# Fitting a nanobody to Cas2

An arginine stands out on one helix of bacterial Cas2, a CRISPR-associated endoribonuclease, offering both a positive charge and a long stem to pack against. Here we compare nanobody variants around it, each made from the best so far, called the working design. All structures and outcomes are computer predictions of binding, not measurements.

Target: MSMTVVVTRNVSARVRGFLASAMLEVAPGVYTAPRISPAVRERVWAVLSDWFPNEDEASIVMVYQQRDLAGGQAVLTLGSPPIDFVEVDGLVLARRNPSCTER

Starting nanobody: QGQLVESGGGLVQPGGSLRLSCADAGSSSGPTLMGWYRQAPGKERELVARINRAGLTSYADFVKGRFTISRDNAKSTLYLQMNSLKPEDTAMYYCAKERWRGGTNWDTYWGQGTRVTVSA

Predicted starting complex, target first:
Amino acid sequence: MSMTVVVTRNVSARVRGFLASAMLEVAPGVYTAPRISPAVRERVWAVLSDWFPNEDEASIVMVYQQRDLAGGQAVLTLGSPPIDFVEVDGLVLARRNPSCTER
Amino acid sequence: QGQLVESGGGLVQPGGSLRLSCADAGSSSGPTLMGWYRQAPGKERELVARINRAGLTSYADFVKGRFTISRDNAKSTLYLQMNSLKPEDTAMYYCAKERWRGGTNWDTYWGQGTRVTVSA
């Protein structure tokens, strides 16, 4: 079991209420679960994914430890460009789709 | 309601392969997860693999890359490709569908299972 973090922007009260039932809100829109099982994490993401098409101008990002990936973590997104971790010259960097920041 | 029908089990030699299928005859909307579980005689039922509607997968540690879960949403069918089978994989394999009911409440619907036997 490991830390899971969910960061939200502009989500409905329904989404906030659901996340508060499974995680601790440590700042507005920021939810953490220090010891969540993969089974529970997957259930949380299943609900968020199913509801997300009904959200307006929202975004949701889930981050959790995944030792097999570059950067040691998995990043799942809804409503924002995917984030990749890449290694360049021995450094681990985050790469984003620039469509939101470069328009 | 979800009705799940498994198929594809059988007797196979060590190192062999099987492909399990699970037809979901019931329709459903809303948050769901599907997965494969197994239960050997005298043991507790254990998770093998899960997949969400978007295709994100997870596997139990004992799978070690030998099994692959997949789904065909158009056919409402879940698959488990099992390669490099070992005698310890001998078990009844169950398809499961988890549906969200509100709050932290989830229902799990089980199929009847399909038997997999790995022996020389």

Numbering is sequential along each chain and follows no antibody scheme. Residues marked "Cas2" belong to the target, and all others to the nanobody.

Initially, Glu98 forms a salt bridge with Cas2 Arg43, while Leu33 and Trp106 pack against that same arginine.

## Step 1

Problem: What follows from mutating Gly103 to Trp and Trp106 to Ala in CDR3?

Solution: The predicted effect is strongly negative, leaving no reliable pose. Trp106 covers Cas2 Arg43 and Val47, which alanine probably cannot do. New bulk at 103, beside Cas2 Phe18 and Ser21, may also interfere.

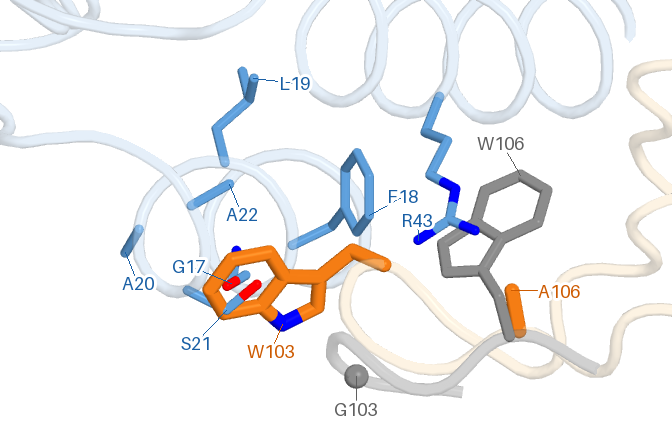
Gly103 to Trp and Trp106 to Ala, overlaid on the earlier pose near Cas2 Phe18, Ser21 and Arg43, with old side chains gray, new ones orange and target residues blue. The close-ups each come from a single predicted structure, whose polar contacts are dashed; the description keeps to bonds found in a majority of the models.

## Step 2

Problem: How do Arg50 to Glu and Ser58 to His fare in CDR2?

Solution: They are expected to hurt, and the pose is uncertain. Arg50 forms a salt bridge and Ser58 a hydrogen bond with Cas2 Glu42, which a second glutamate might instead repel.

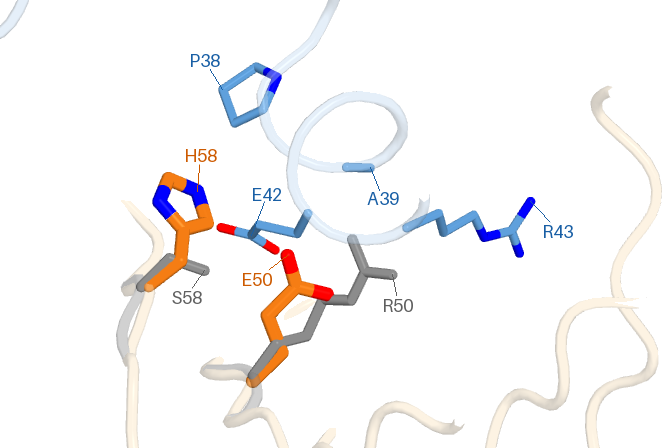
Arg50 to Glu and Ser58 to His, overlaid near Cas2 Ala39, Glu42 and Arg43.

## Step 3

Problem: What does Pro31 to Ile do in CDR1?

Solution: This variant is far less likely to bind, by the model. Proline rests against Cas2 Val47 and Asp50. With no dependable placement for isoleucine, the contacts leave the loss unexplained.

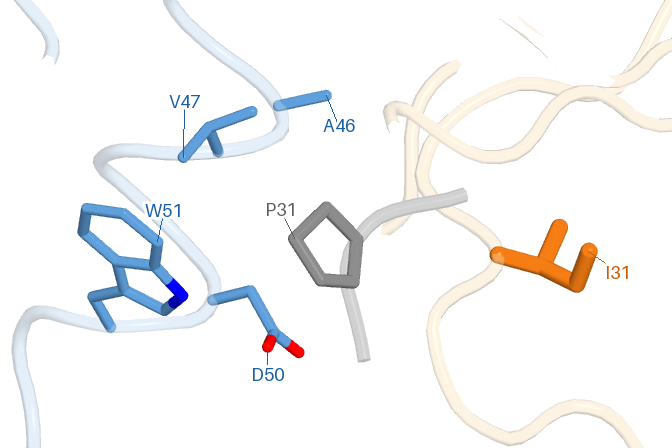
Pro31 to Ile, overlaid near Cas2 Val47, Asp50 and Trp51.

## Step 4

Problem: What about Leu33 to Phe in CDR1 with Thr104 to Tyr in CDR3?

Solution: The pair is expected to hurt badly, and no clear pose emerges. Leu33 fits against Cas2 Arg43 and Ala46, while Thr104 grazes Cas2 Ser21. Either ring may be too bulky.

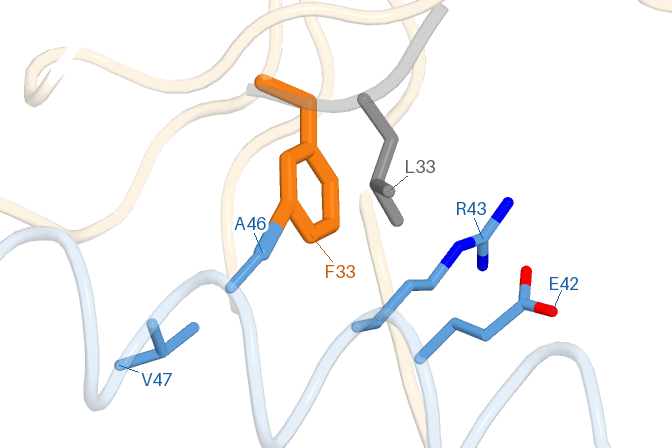
Leu33 to Phe beside Cas2 Arg43 and Ala46.

## Step 5

Problem: Does Asn52 to Thr in CDR2 matter?

Solution: The predicted effect is positive, and this becomes the working design. Asparagine only brushes Cas2 Trp45. Threonine packs against Cas2 Ala46 and Asp50 and hydrogen-bonds to the latter, suggesting that its methyl and hydroxyl suit this mixed surface.

The pose also shifts. Pro31 trades Cas2 Asp50 for Cas2 Trp51, Leu56 reaches Cas2 Ser49, and the Ala54 backbone bonds to Cas2 Asp50. Arg50 loses its packing against Cas2 Ala39 and its salt bridge with Cas2 Glu42.

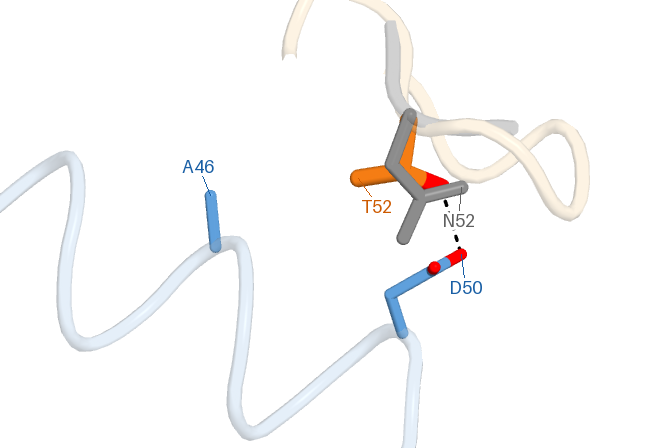
Asn52 to Thr beside Cas2 Ala46 and Asp50, with the old binder overlaid on the new pose.

## Step 6

Problem: What comes of Arg53 to Lys and Ala54 to Gln in CDR2?

Solution: They are expected to help, and both are carried forward. Position 53 hardly meets Cas2 Asp50 with either residue. Gln54 keeps the backbone hydrogen bond, packs against that aspartate and adds a bond to its backbone. Glutamine is thus the likelier contributor, though it is not tested alone.

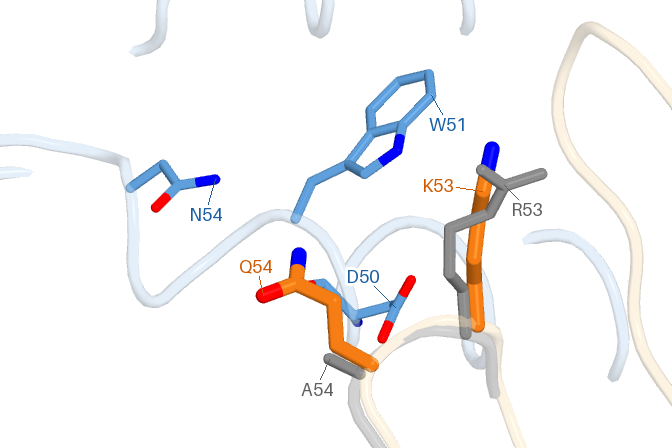
Arg53 to Lys and Ala54 to Gln near Cas2 Asp50, Trp51 and Asn54.

## Step 7

Problem: How does the design respond to Arg50 to Ile and Gly103 to Leu?

Solution: By the model, binding becomes much less likely, with no trustworthy pose. Isoleucine removes a positive charge close to Cas2 Arg43, but any relief is outweighed. The Gly103 backbone now hydrogen-bonds to Cas2 Ser21, an arrangement that a side chain might disturb.

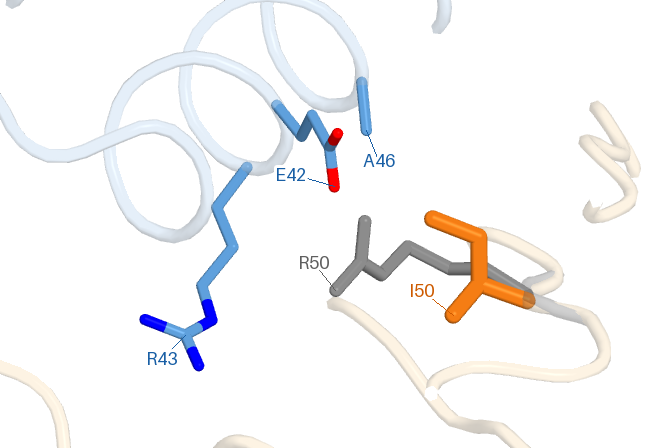
Arg50 to Ile, overlaid near Cas2 Glu42, Arg43 and Ala46.

## Step 8

Problem: What does Trp100 to Tyr change in CDR3?

Solution: The predicted effect is about neutral, so tryptophan stays. Both rings lie against Cas2 Phe18 and Ser21. Tyrosine adds packing with Cas2 Ala22 and hydrogen bonds to Cas2 Ser21 and Ala22, which may merely repay the cost of displacing water.

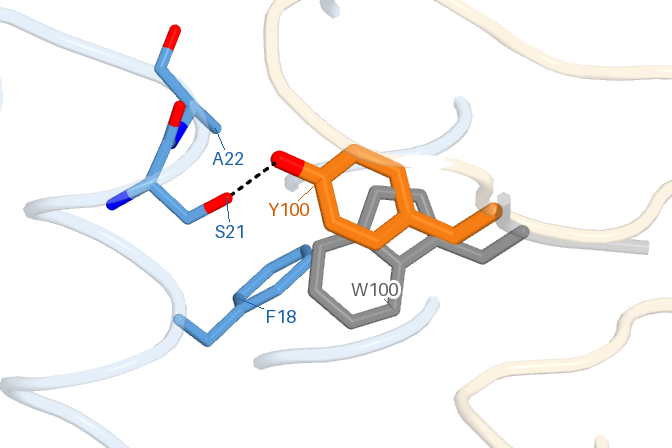
Trp100 to Tyr beside Cas2 Phe18, Ser21 and Ala22.

## Step 9

Problem: Where do Gln54 to Phe and Trp106 to Gln lead?

Solution: Their predicted effect is strongly negative, and the pose is unresolved. Phenylalanine cannot make the side-chain hydrogen bond to Cas2 Asp50. Glutamine at 106 probably replaces little of tryptophan's broad contact with Cas2 Val40, Arg43 and Val47.

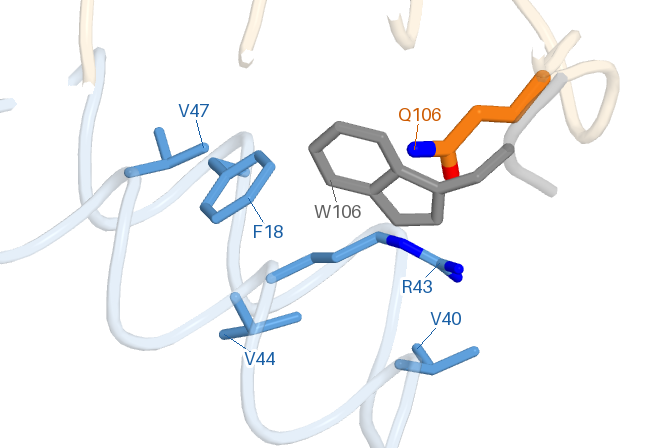
Trp106 to Gln, overlaid near Cas2 Val40, Arg43 and Val47.

## Step 10

Problem: How do Thr104 to Leu and Thr108 to Asp fare in CDR3?

Solution: They are expected to hurt. Leucine keeps threonine's contacts with Cas2 Ala22 and Val40 and adds Cas2 Ile36. Aspartate turns a glancing contact with Cas2 Arg43 into a salt bridge. These apparent gains do not explain the result.

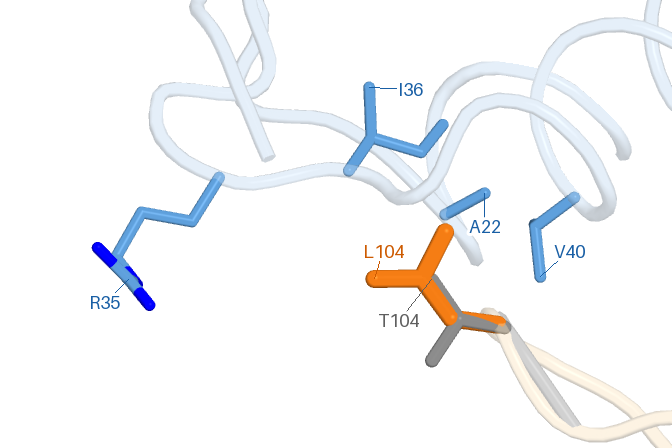
Thr104 to Leu among Cas2 Ala22, Ile36 and Val40.

## Step 11

Problem: What if Thr104 to Leu accompanies Gln54 to Ala?

Solution: The predicted effect is negative. Alanine retains only the backbone bond to Cas2 Asp50, while position 104 exchanges Cas2 Val40 for Cas2 Ile36. Both Leu104 variants fall behind, although neither isolates that mutation.

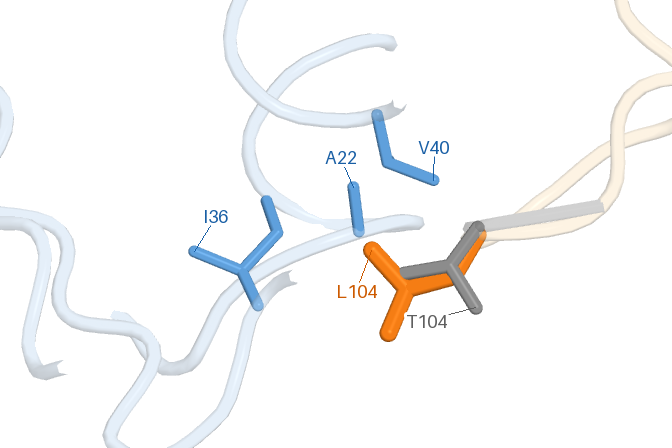
Thr104 to Leu beside Cas2 Ala22, Ile36 and Val40.

## Step 12

Problem: What results from Leu33 to Phe with Trp100 to Ala?

Solution: The model makes binding far less likely and settles on no firm pose. Phenylalanine may crowd Cas2 Arg43 and Ala46, where leucine fits, and alanine presumably gives up the ring's packing against Cas2 Phe18 and Ser21.

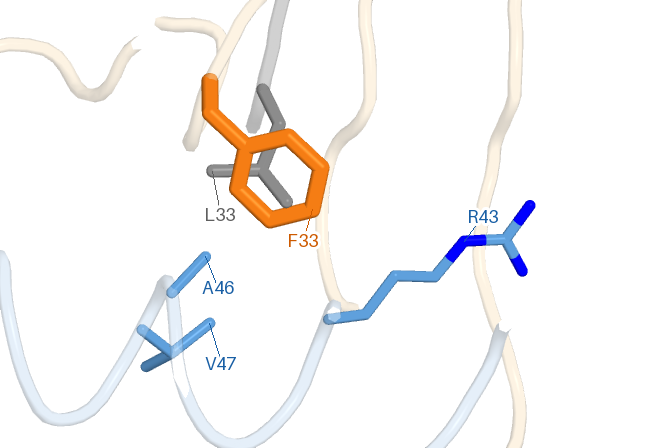
Leu33 to Phe near Cas2 Arg43, Ala46 and Val47.

## Step 13

Problem: What is the effect of Lys53 to Phe and Gln54 to Gly?

Solution: The pair is expected to hurt. Position 53 stays at the fringe of Cas2 Asp50. Glycine keeps the backbone bond to that aspartate but loses glutamine's packing and second hydrogen bond, a plausible cause.

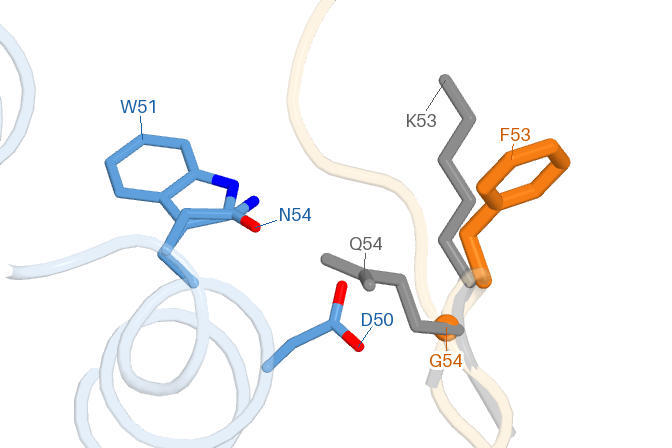
Lys53 to Phe and Gln54 to Gly near Cas2 Asp50 and Asn54.

## Step 14

Problem: How do Leu33 to Glu and Glu98 to Asp fare beside Cas2 Arg43?

Solution: The predicted effect is sharply negative, without a credible pose. Glutamate puts charge where leucine packs against Cas2 Arg43 and Ala46. In CDR3, aspartate may be too short to preserve Glu98's packing and salt bridge with that arginine.

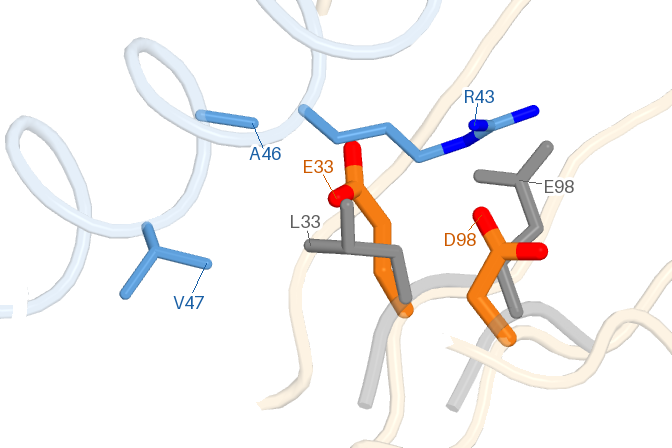
Leu33 to Glu and Glu98 to Asp, overlaid near Cas2 Arg43, Ala46 and Val47.

## Step 15

Problem: What does Thr52 to Lys do?

Solution: It is expected to hurt greatly, and the nanobody cannot be placed reliably. Threonine sits against Cas2 Ala46 and hydrogen-bonds to Cas2 Asp50. Lysine complements the aspartate's charge but is probably too long for the space.

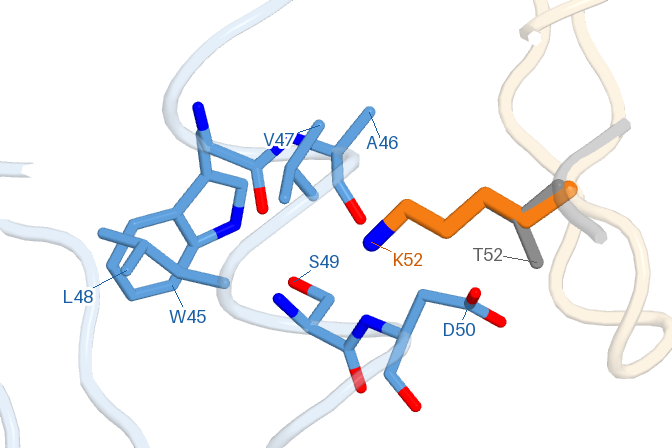
Thr52 to Lys, overlaid near Cas2 Ala46, Ser49 and Asp50.

## Step 16

Problem: What follows from Trp100 to Leu and Thr104 to Lys?

Solution: The variant is less likely to bind, by the model. Leu100 keeps Cas2 Phe18 and Ser21 and adds Cas2 Ala22. Lys104 leaves Cas2 Val40 for Cas2 Met23 and Leu24, gaining a backbone bond to Cas2 Ser21. Meanwhile, Leu33 gains Cas2 Val47, which Trp106 exchanges for Cas2 Phe18. The rearranged packing may fit less well, but the cause is unclear.

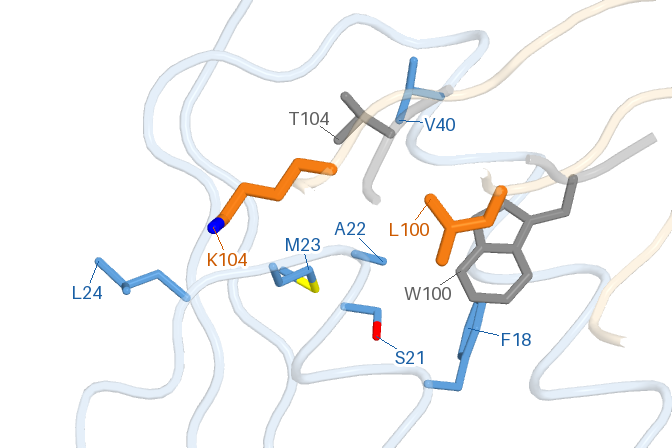
Trp100 to Leu and Thr104 to Lys near Cas2 Phe18, Ala22, Leu24 and Val40.

## Step 17

Problem: What about Gln54 to Tyr with Trp100 to Val?

Solution: A large negative effect is predicted, and the pose is in doubt. Tyrosine may not reproduce glutamine's fit at Cas2 Asp50, and valine may fall short of Cas2 Phe18 and Ser21.

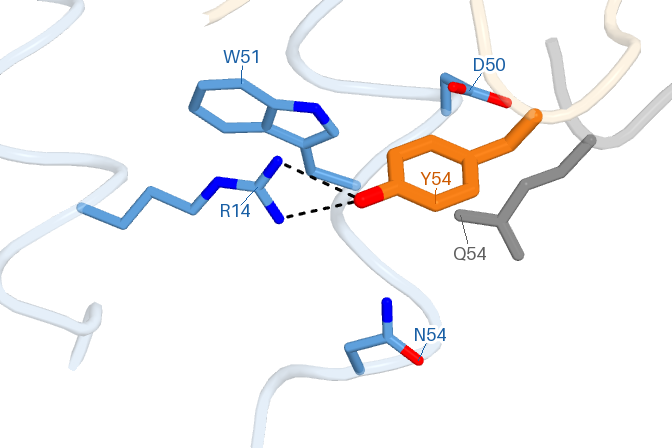
Gln54 to Tyr near Cas2 Arg14, Asp50, Trp51 and Asn54.

## Step 18

Problem: How do Pro31 to Ile in CDR1 and Leu56 to Val in CDR2 fare?

Solution: They are expected to help greatly, and both enter the working design. Isoleucine keeps proline's contacts with Cas2 Val47 and Trp51 and reaches Cas2 Phe18, while Leu33 gains Cas2 Val47. Valine, like leucine, lies against Cas2 Ser49.

Fuller coverage of a hydrophobic patch is a plausible reason. The contrast with step 3 suggests that isoleucine depends on its surroundings, perhaps the shifted pose or Val56.

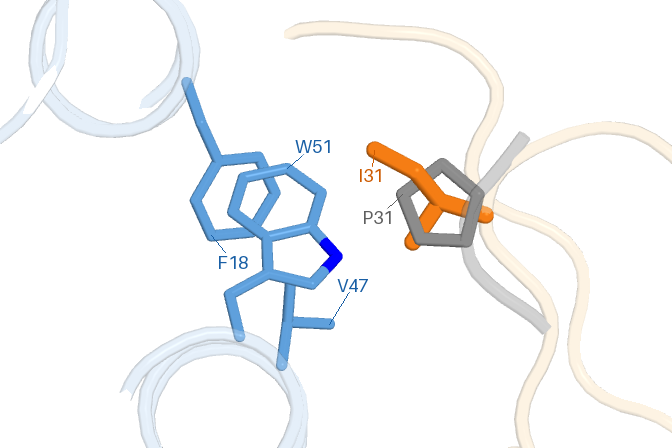
Pro31 to Ile beside Cas2 Phe18, Val47 and Trp51.

## Step 19

Problem: What comes of Ile31 to Pro and Gln54 to Ala?

Solution: The predicted effect is strongly negative, so neither is kept. Position 31 loses Cas2 Phe18, and position 54 retains only its backbone bond to Cas2 Asp50. Leu33 also loses Cas2 Val47, and Trp106 loses Cas2 Val40. Either mutation could contribute.

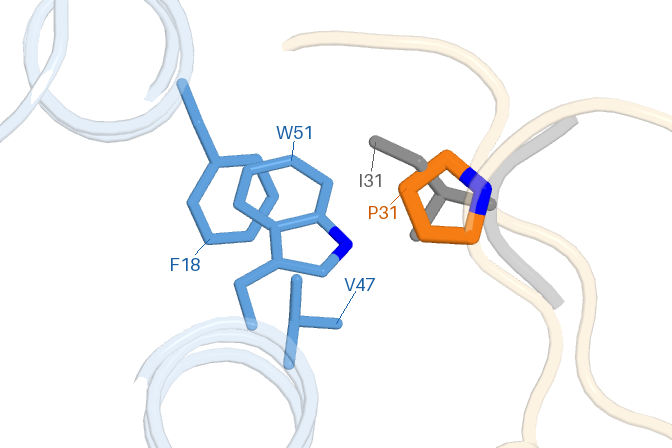
Ile31 to Pro beside Cas2 Phe18, Val47 and Trp51.

## What Cas2 wants from a binder

The best design comes from step 18 and is far more likely to bind than the start, by the model, with a confidently predicted interface. It carries Pro31 to Ile, Asn52 to Thr, Arg53 to Lys, Ala54 to Gln and Leu56 to Val.

Final nanobody: QGQLVESGGGLVQPGGSLRLSCADAGSSSGITLMGWYRQAPGKERELVARITKQGVTSYADFVKGRFTISRDNAKSTLYLQMNSLKPEDTAMYYCAKERWRGGTNWDTYWGQGTRVTVSA

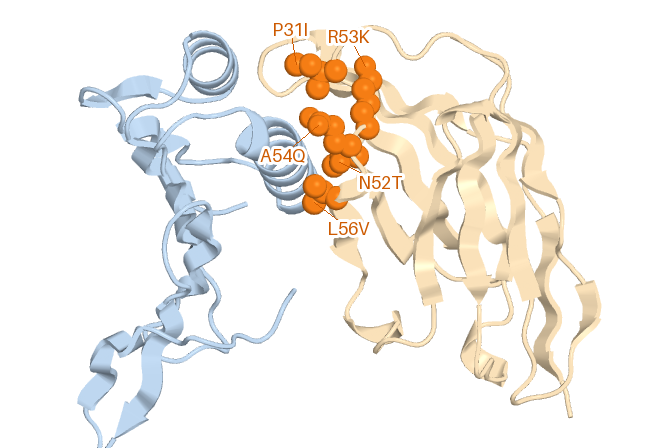
The final complex, with Cas2 pale blue, the nanobody pale orange and side chains that differ from the start as orange spheres.

The predictions favor hydrophobic cover around Cas2 Val47, supplied by Leu33, Trp106 and, alongside the final CDR2, Ile31. They favor Glu98 opposite Cas2 Arg43, and neutral hydrogen-bonding residues around Cas2 Asp50: compact threonine at 52 and longer glutamine at 54. Either tryptophan or tyrosine at 100 suits Cas2 Phe18 and Ser21.

They disfavor lysine at 52. On the less certain evidence of paired mutations, they also disfavor a ring or acid at 33, tiny or aromatic residues at 54, smaller nonaromatic residues at 100 or 106, and extra bulk at 103 or 104, even where it brings new contacts.